Tuning a minibinder against a plant C2 domain-containing protein

The target is a C2 domain-containing protein from Mesangiospermae.

Target sequence: MPRGTLEVNLVNAKGLKNTEIFGKMDPYVVITCKKQQKKSTVATAMGSNPEWNESFVFGISDDVNELHVMIMDKDSGSKDDFVGELTIPLKTLFVEEKLPPMKYNVLRNKKYHGEIKLGLTFTPAVHNDRDLDFVGGWKESSSSYG

Starting binder: QKYKLEANDKGLSAEVEDKDGNVFGVEAEDVKNLSKKQVRASARQMMEMIKANLYEFYDEEIMEEIERKLEEKVEKYLQ

Predicted starting complex, target first:
Amino acid sequence: MPRGTLEVNLVNAKGLKNTEIFGKMDPYVVITCKKQQKKSTVATAMGSNPEWNESFVFGISDDVNELHVMIMDKDSGSKDDFVGELTIPLKTLFVEEKLPPMKYNVLRNKKYHGEIKLGLTFTPAVHNDRDLDFVGGWKESSSSYG
Amino acid sequence: QKYKLEANDKGLSAEVEDKDGNVFGVEAEDVKNLSKKQVRASARQMMEMIKANLYEFYDEEIMEEIERKLEEKVEKYLQ
Repeated sequence: MPRGTLEVNLVNAKGLKNTEIFGKMDPYVVITCKKQQKKSTVATAMGSNPEWNESFVFGISDDVNELHVMIMDKDSGSKDDFVGELTIPLKTLFVEEKLPPMKYNVLRNKKYHGEIKLGLTFTPAVHNDRDLDFVGGWKESSSSYG
Repeated sequence: QKYKLEANDKGLSAEVEDKDGNVFGVEAEDVKNLSKKQVRASARQMMEMIKANLYEFYDEEIMEEIERKLEEKVEKYLQ
């Protein structure tokens, strides 16, 4: 059963742990909502203090209760480096529908390095029991690099 | 376990120290431009974030104390 639409406003991050030997990190964010995953653009050469100002939209069902946010550093080679992560519970958002951007510490190897600023908006689906067969609820989609 | 809570014109902040001395923090800025309902919602989200991400914090009674005290500071600010 679909619950509604979630919009994540990804603003910026500051003080991220630097994973580069030479030059500045090229950070991007991967937001996972159950089976859906969306990626931000790469903040090329912005290092430990990237800015994105991007929004992501997820269709969500009533079994979704949290988001996982992962920050990666785009490597010039074949593999990207993990920078940090956090979990965003959605319980309060489902009641309040909109939360202003807030800053949260980023977790790396059980330590807190830097912060990420995110805003959240939830738009409830309008339905009744006759909409119980709403197909798929929401679909996973790939993010394109911007 | 140690914690620091603020509710004033600069914003809301909550910092909670885990058993290893690591501090997890959440901040909501510019709360003076938010409705009372929005300020309360921000505080509630801050507590949910701390609960979800503070790996080494297991004492529910202390979490409830922190949540109650944050609510108290927020309500005093909104007076």

Every structure and binding effect here comes from a prediction model, not a laboratory test.

Round 1. Problem: Do the binder replacements Ala52 to Leu and Asn53 to Arg tend to improve or spoil binding? Solution: They are predicted to improve it. Leu52 keeps alanine's contact with target Pro89 and also reaches Thr87. Arg53 gives up asparagine's hydrogen bond to the target's Thr87 backbone, but lies against Leu107 and Tyr112 and hydrogen-bonds to the latter. Longer reach may help at either position, and this becomes the working design.

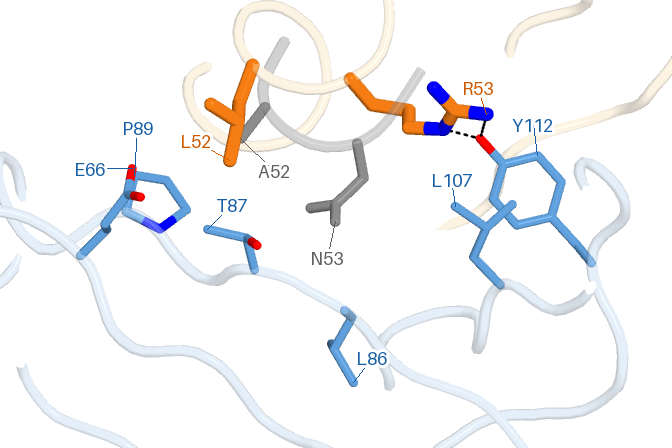
Asn53 to Arg and Ala52 to Leu near target Thr87, Pro89, Leu107 and Tyr112, with old side chains gray, new ones orange and target residues blue. Here and below, any dashes link polar atoms that lie close in one sampled model; only those that persist from model to model count as bonds in the text.

Round 2. Problem: Does a variant with Glu27 to Ser, Lys37 to Arg and Gln45 to His at least match the working design? Solution: Yes, it surpasses it in predicted binding. Ser27, on the binder's third strand, keeps the backbone hydrogen bond to target Lys103 while removing a negative charge near Glu115. On the first helix, Arg37 forms a salt bridge with target Glu96, which lysine only grazed. His45 trades a bond to the target's Pro89 backbone for one to Tyr104, nestling against Thr92, Leu99 and Met102. All three carry forward.

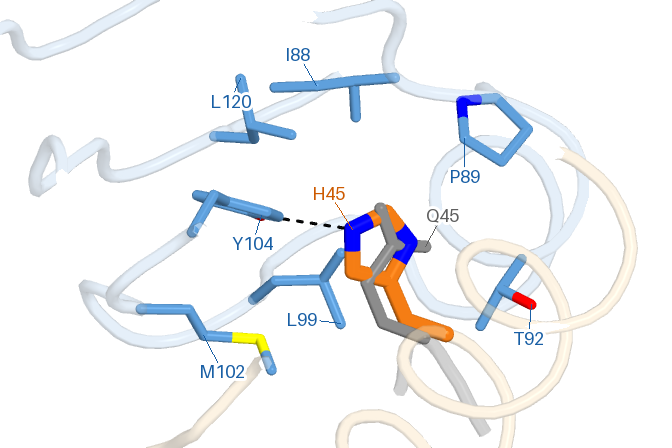
Gln45 to His among target Pro89, Thr92, Leu99, Met102 and Tyr104.

Round 3. Problem: How do Val23 to Leu, Arg44 to Tyr and Glu48 to Ile alter the interaction? Solution: The modelled interaction is diminished. Tyr44 touches target Thr92, Gly136 and Gly137, but loses arginine's salt bridge to Glu96, a plausible cost. Ile48 adds contact with target Lys91 without complementing its charge, and position 23 stays peripheral.

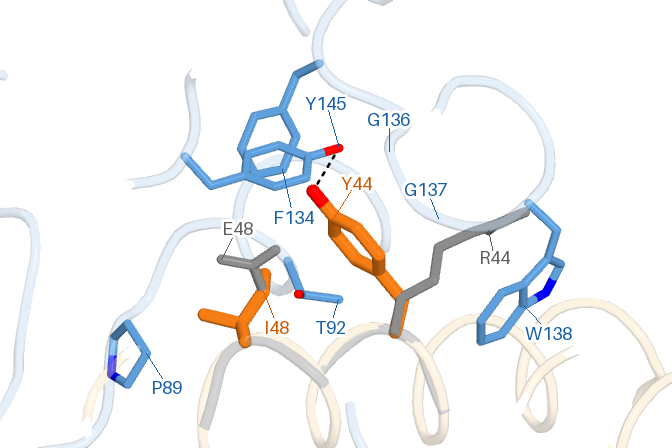
Arg44 to Tyr and Glu48 to Ile near target Pro89, Thr92, Gly136 and Gly137, with the old binder overlaid on the new pose.

Round 4. Problem: With Phe24 to Leu, Glu29 to Pro, Glu48 to His and Phe57 to Leu, does the binder hold less well than the working design? Solution: Yes, less well, by prediction. Pro29 forfeits salt bridges to target Lys103 and Lys117, and proline generally suits strands poorly. Leu24 still meets target Tyr112, His48 adds contact with Lys91, and position 57 stays off the interface.

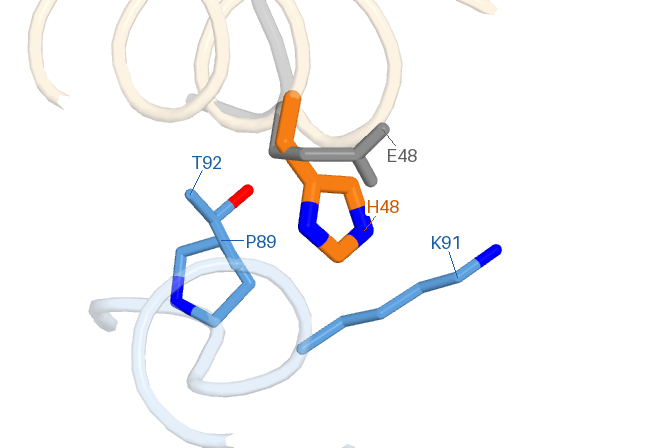
Glu48 to His beside target Pro89, Lys91 and Thr92.

Round 5. Problem: Are Gly25 to Ala, Leu34 to Val, Ser42 to Val and Arg44 to Asn harmful or helpful to the complex? Solution: Neither; the prediction is roughly neutral. Ala25 preserves the backbone bonds to target Asn105. Val34 lets go of target Pro100 while Val42 picks it up, and Asn44 loses the Glu96 salt bridge. Gains and losses may cancel, and the working design stays.

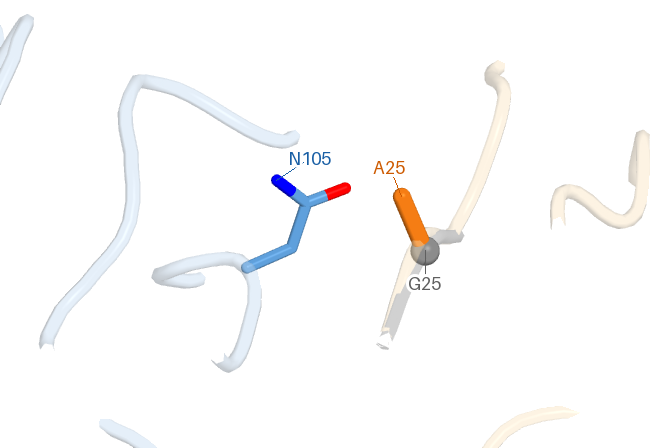
Gly25 to Ala opposite target Asn105.

Round 6. Problem: Is binding lost with Ser27 to Glu and His45 to Gln? Solution: Yes, predicted binding declines. Glu27 again sits near the like charge of target Glu115, and Gln45 swaps the contacts with Thr92 and Tyr104 for a bond to the Pro89 backbone. Since Arg37 remains, at least one of these two positions apparently contributed in round 2.

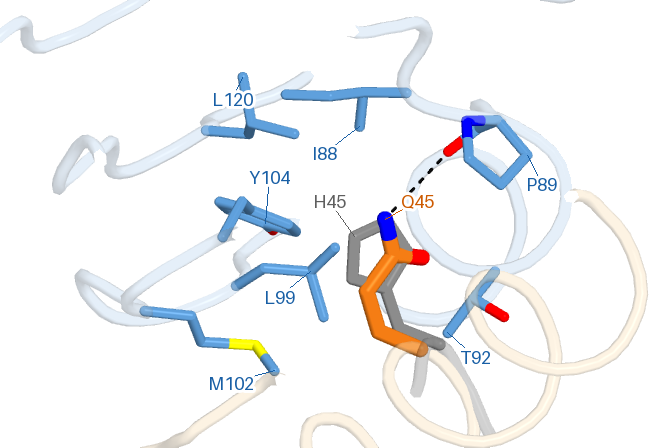
His45 to Gln among target Pro89, Thr92, Leu99, Met102 and Tyr104.

Round 7. Problem: Do Gly25 to Trp, Ala28 to Trp, Glu48 to Ala and Leu52 to Tyr tend to improve or spoil binding? Solution: They are expected to spoil it. Trp25 keeps the backbone pairing with target Asn105 and adds Lys103 and Glu115, Trp28 adds Pro100, and Tyr52 hydrogen-bonds to Glu66. Only Ala48 retreats, loosening its hold on target Pro89. These mostly added contacts do not explain the decline.

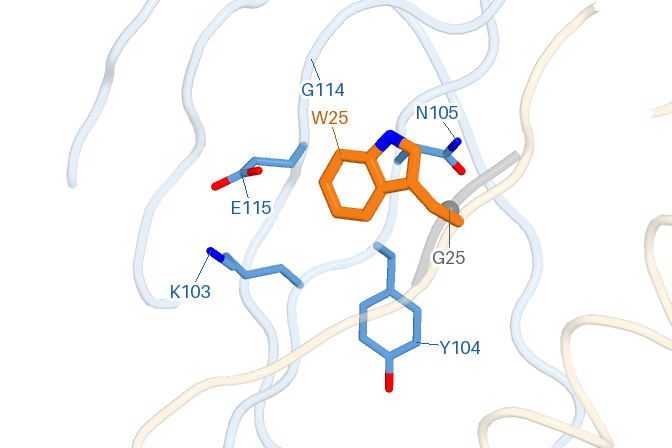
Gly25 to Trp near target Lys103, Asn105 and Glu115.

Round 8. Problem: Does a variant with Asn22 to Glu, Ala41 to Val and Met49 to Lys at least match the working design? Solution: No, its predicted binding falls far short. Lys49 bonds to the target's Thr87 backbone but loses Ile88 and brings a charge against Pro89 and Tyr104, a largely nonpolar patch that probably suits it poorly. Glu22 loses the bond to the target's Lys110 backbone and contact with Tyr112. Val41, like alanine, touches target Glu96.

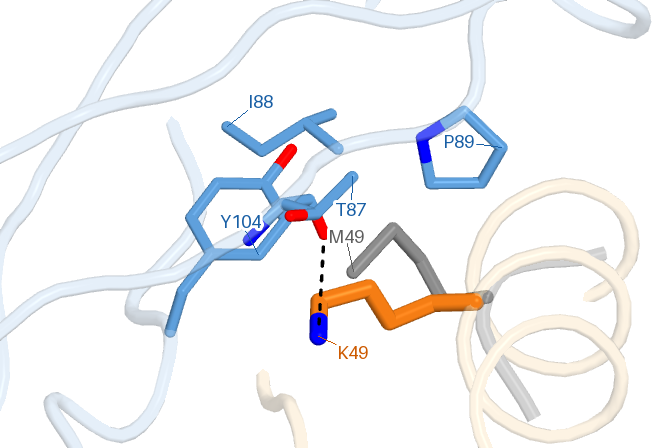
Met49 to Lys near target Thr87, Ile88, Pro89 and Tyr104, with the old binder overlaid on the new pose.

Round 9. Problem: How do Phe24 to Asn, Ser27 to Glu and His45 to Leu alter the interaction? Solution: The computed interaction is greatly diminished. Leu45 keeps histidine's neighbors but cannot hydrogen-bond to target Tyr104. Glu27 gains a salt bridge to target Lys103, yet again approaches Glu115. Asn24 hydrogen-bonds to target Tyr112, perhaps poor compensation for losing an aromatic ring.

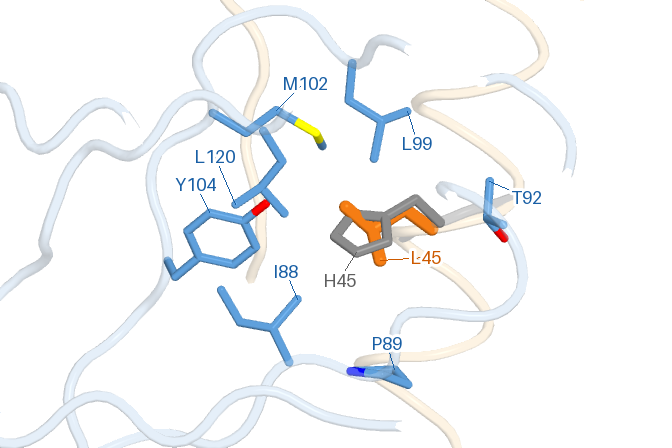
His45 to Leu among target Thr92, Leu99, Met102 and Tyr104.

Round 10. Problem: With Arg37 to Lys, His45 to Gln, Met49 to Val and Glu71 to Leu, does the binder hold less well than the working design? Solution: No, it is predicted to bind about as well. Lys37 drops the salt bridge to target Glu96, Gln45 bonds to the Pro89 backbone instead of Tyr104, and Val49 keeps Pro89 and Tyr104 but not Ile88. Position 71 stays off the interface. Glutamine's acceptability here casts suspicion on Glu27 in round 6, without proving it. Nothing carries forward.

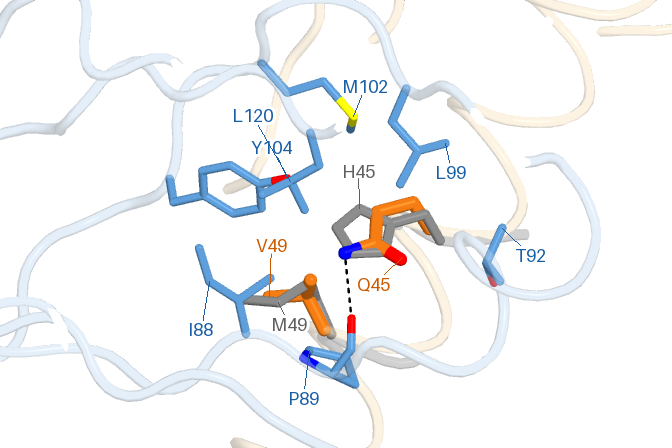
His45 to Gln and Met49 to Val near target Ile88, Pro89, Met102 and Tyr104.

Round 11. Problem: Are Asp20 to Glu, Val26 to Glu, His45 to Thr and Leu52 to His harmful or helpful? Solution: Very harmful, the model predicts. Glu26 abandons valine's packing on target Tyr104 for a bond to the Asn105 backbone, and binder Gly25 loses its backbone pairing with Asn105, suggesting a disturbed strand. Thr45 retains only target Leu99, His52 keeps leucine's partners, and position 20 makes no steady contact.

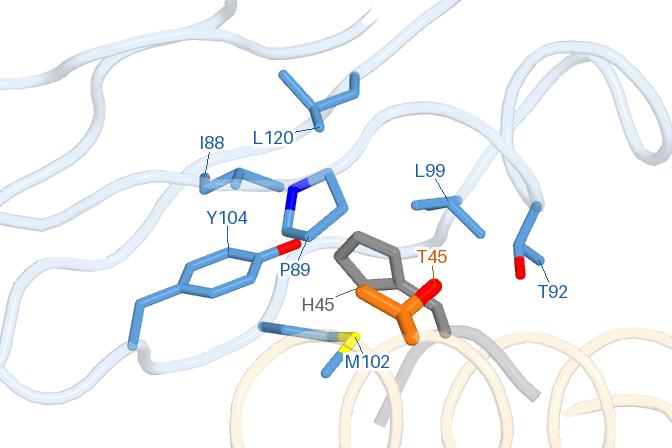
His45 to Thr near target Thr92, Leu99, Met102 and Tyr104.

Round 12. Problem: Is binding lost with Val23 to Trp, Phe24 to Lys, Glu29 to Arg and Ala41 to Gly? Solution: Yes, predicted binding declines sharply. Arg29 turns salt bridges with target Lys103 and Lys117 into likely repulsion from Lys103. Lys24 loses target Tyr112, and Gly41 only skims Glu96 and may weaken the binder's helix. Trp23 gains a backbone bond to target Asn105, apparently too little to compensate.

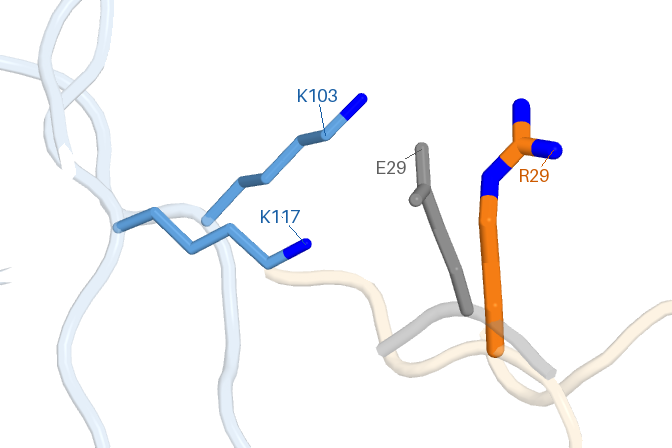
Glu29 to Arg facing target Lys103 and Lys117.

Round 13. Problem: Do Phe24 to Trp, His45 to Tyr and Glu48 to Leu tend to improve or spoil binding? Solution: They are predicted to spoil it badly. Tyr45 loses target Tyr104, instead reaching Ile88 and the Pro89 backbone. Leu48 leaves target Pro89, while Trp24 stays on Tyr112. The whole binder shifts, possibly to accommodate the larger rings.

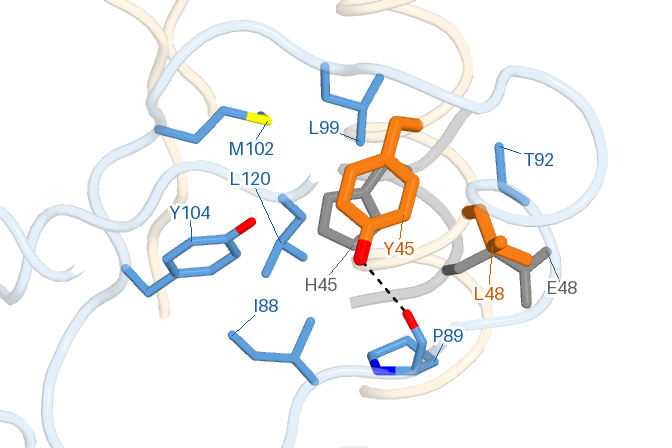
His45 to Tyr and Glu48 to Leu near target Ile88, Pro89, Thr92 and Tyr104.

Round 14. Problem: Does a variant with Ala7 to Val, Ala28 to Leu, Glu48 to Asp and Met49 to Val at least match the working design? Solution: Yes, it surpasses it in modelled binding. Where glutamate rested on target Pro89, the shorter Asp48 forms a salt bridge with Lys91 and a hydrogen bond with Thr92. Leu28 offers target Met102 a larger nonpolar partner, Val49 keeps Pro89 and Tyr104, and Val7 makes no steady contact. Credit cannot be divided, and all four enter the working design.

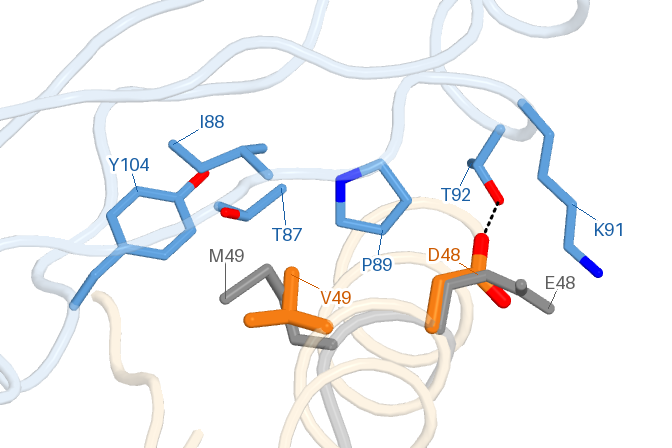
Met49 to Val and Glu48 to Asp near target Pro89, Lys91, Thr92 and Tyr104.

Round 15. Problem: How do Asp48 to Glu and Arg53 to Asn alter the interaction? Solution: The predicted interaction is essentially unaltered. Glu48 keeps target Thr92 but loses Lys91, and Asn53 exchanges Leu107 and Tyr112 for the Thr87 backbone. A new salt bridge from binder Glu56 to target Lys110 may compensate. Neither Asp48 nor Arg53 looks indispensable, though both stay.

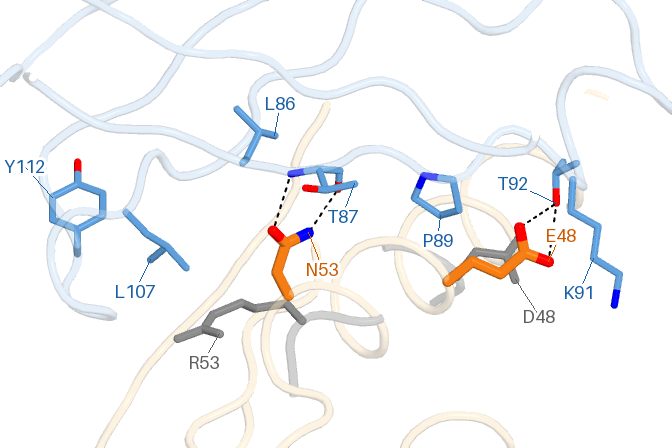
Asp48 to Glu and Arg53 to Asn near target Thr87, Lys91, Thr92, Leu107 and Tyr112.

Round 16. Problem: With Val26 to Phe and Arg37 to Lys, does the binder hold less well than the working design? Solution: Yes, far less well, by prediction. Valine sits snugly against target Met102 and Tyr104, whereas the bulkier Phe26 only brushes them. Lys37 loses the salt bridge to target Glu96, but round 10 tolerated that, making a poor fit at position 26 the likelier cause.

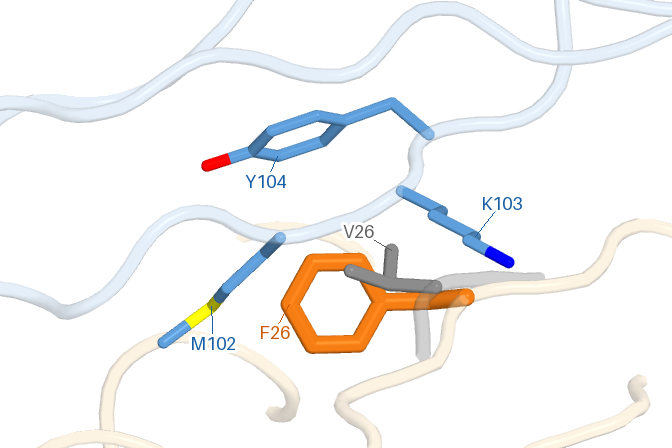
Val26 to Phe beside target Met102, Lys103 and Tyr104.

Round 17. Problem: Are Leu28 to Val and Met46 to Val harmful or helpful? Solution: Neither; the computed effect is roughly neutral. Val28 keeps target Met102 and adds Pro100, perhaps offsetting Val46's withdrawal from Met102. The working design is unchanged.

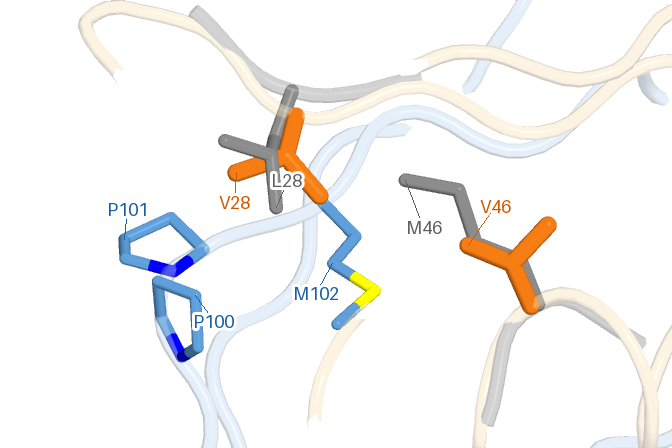
Leu28 to Val and Met46 to Val near target Pro100 and Met102.

Round 18. Problem: Is binding lost with Val23 to Phe and His45 to Ser? Solution: No, predicted binding is about preserved. Phe23 remains as peripheral as valine. Ser45 keeps target Thr92 and Leu99 but loses Met102 and Tyr104, so histidine's hydrogen bond seems dispensable here. New contacts, from binder Asp18 to target Tyr112 and binder Val49 to target Ile88, may compensate. Neither replacement is kept.

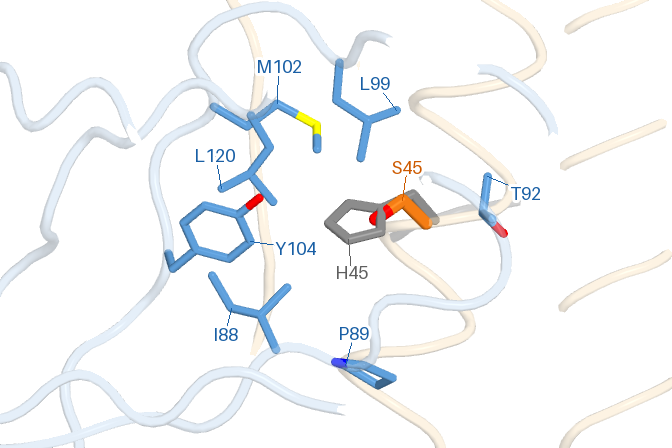
His45 to Ser near target Thr92, Leu99, Met102 and Tyr104.

The best design overall comes from round 14 and combines the replacements of rounds 1, 2 and 14. It is predicted to bind far better than the starting binder, with a confidently modelled interface.

Final binder: QKYKLEVNDKGLSAEVEDKDGNVFGVSLEDVKNLSKRQVRASARHMMDVIKLRLYEFYDEEIMEEIERKLEEKVEKYLQ

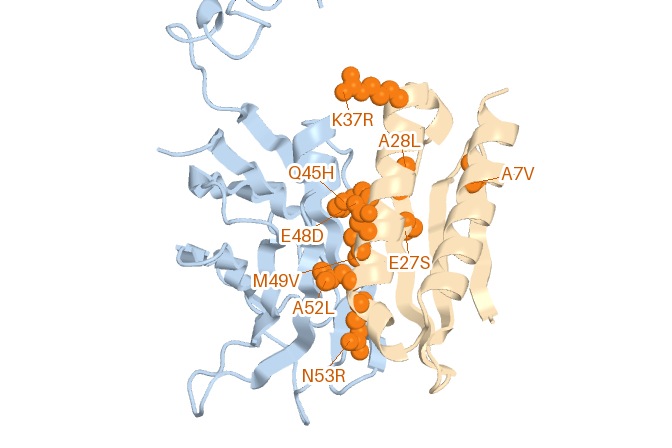
The final complex, with the target pale blue, the binder pale orange and side chains that differ from the start as orange spheres.

So what does this target want? The predictions favor a binder strand that pairs with target Lys103 and Asn105 through backbone bonds at positions 27 and 25. Along that strand they favor Asn22 and Phe24 by target Tyr112, a small residue at 25, compact nonpolar side chains at 26 and 28 against Tyr104 and Met102, an uncharged serine at 27, and an acid at 29 facing Lys103.

On the binder's helix, they favor nonpolar residues at 49 and 52 over target Pro89, and a modest polar residue at 45, where histidine, glutamine and serine all appear in comparable designs. Arg37 and Arg44 by target Glu96, Asp48 by Lys91 and Arg53 by Tyr112 suit their surroundings, though each is absent from some equally rated variant.

Because replacements came in groups, the warnings are inferences. The predictions argue against bulk or charge at binder position 26, glutamate at 27, proline or arginine at 29, lysine at 49, and large aromatic rings at 25, 28 and 45.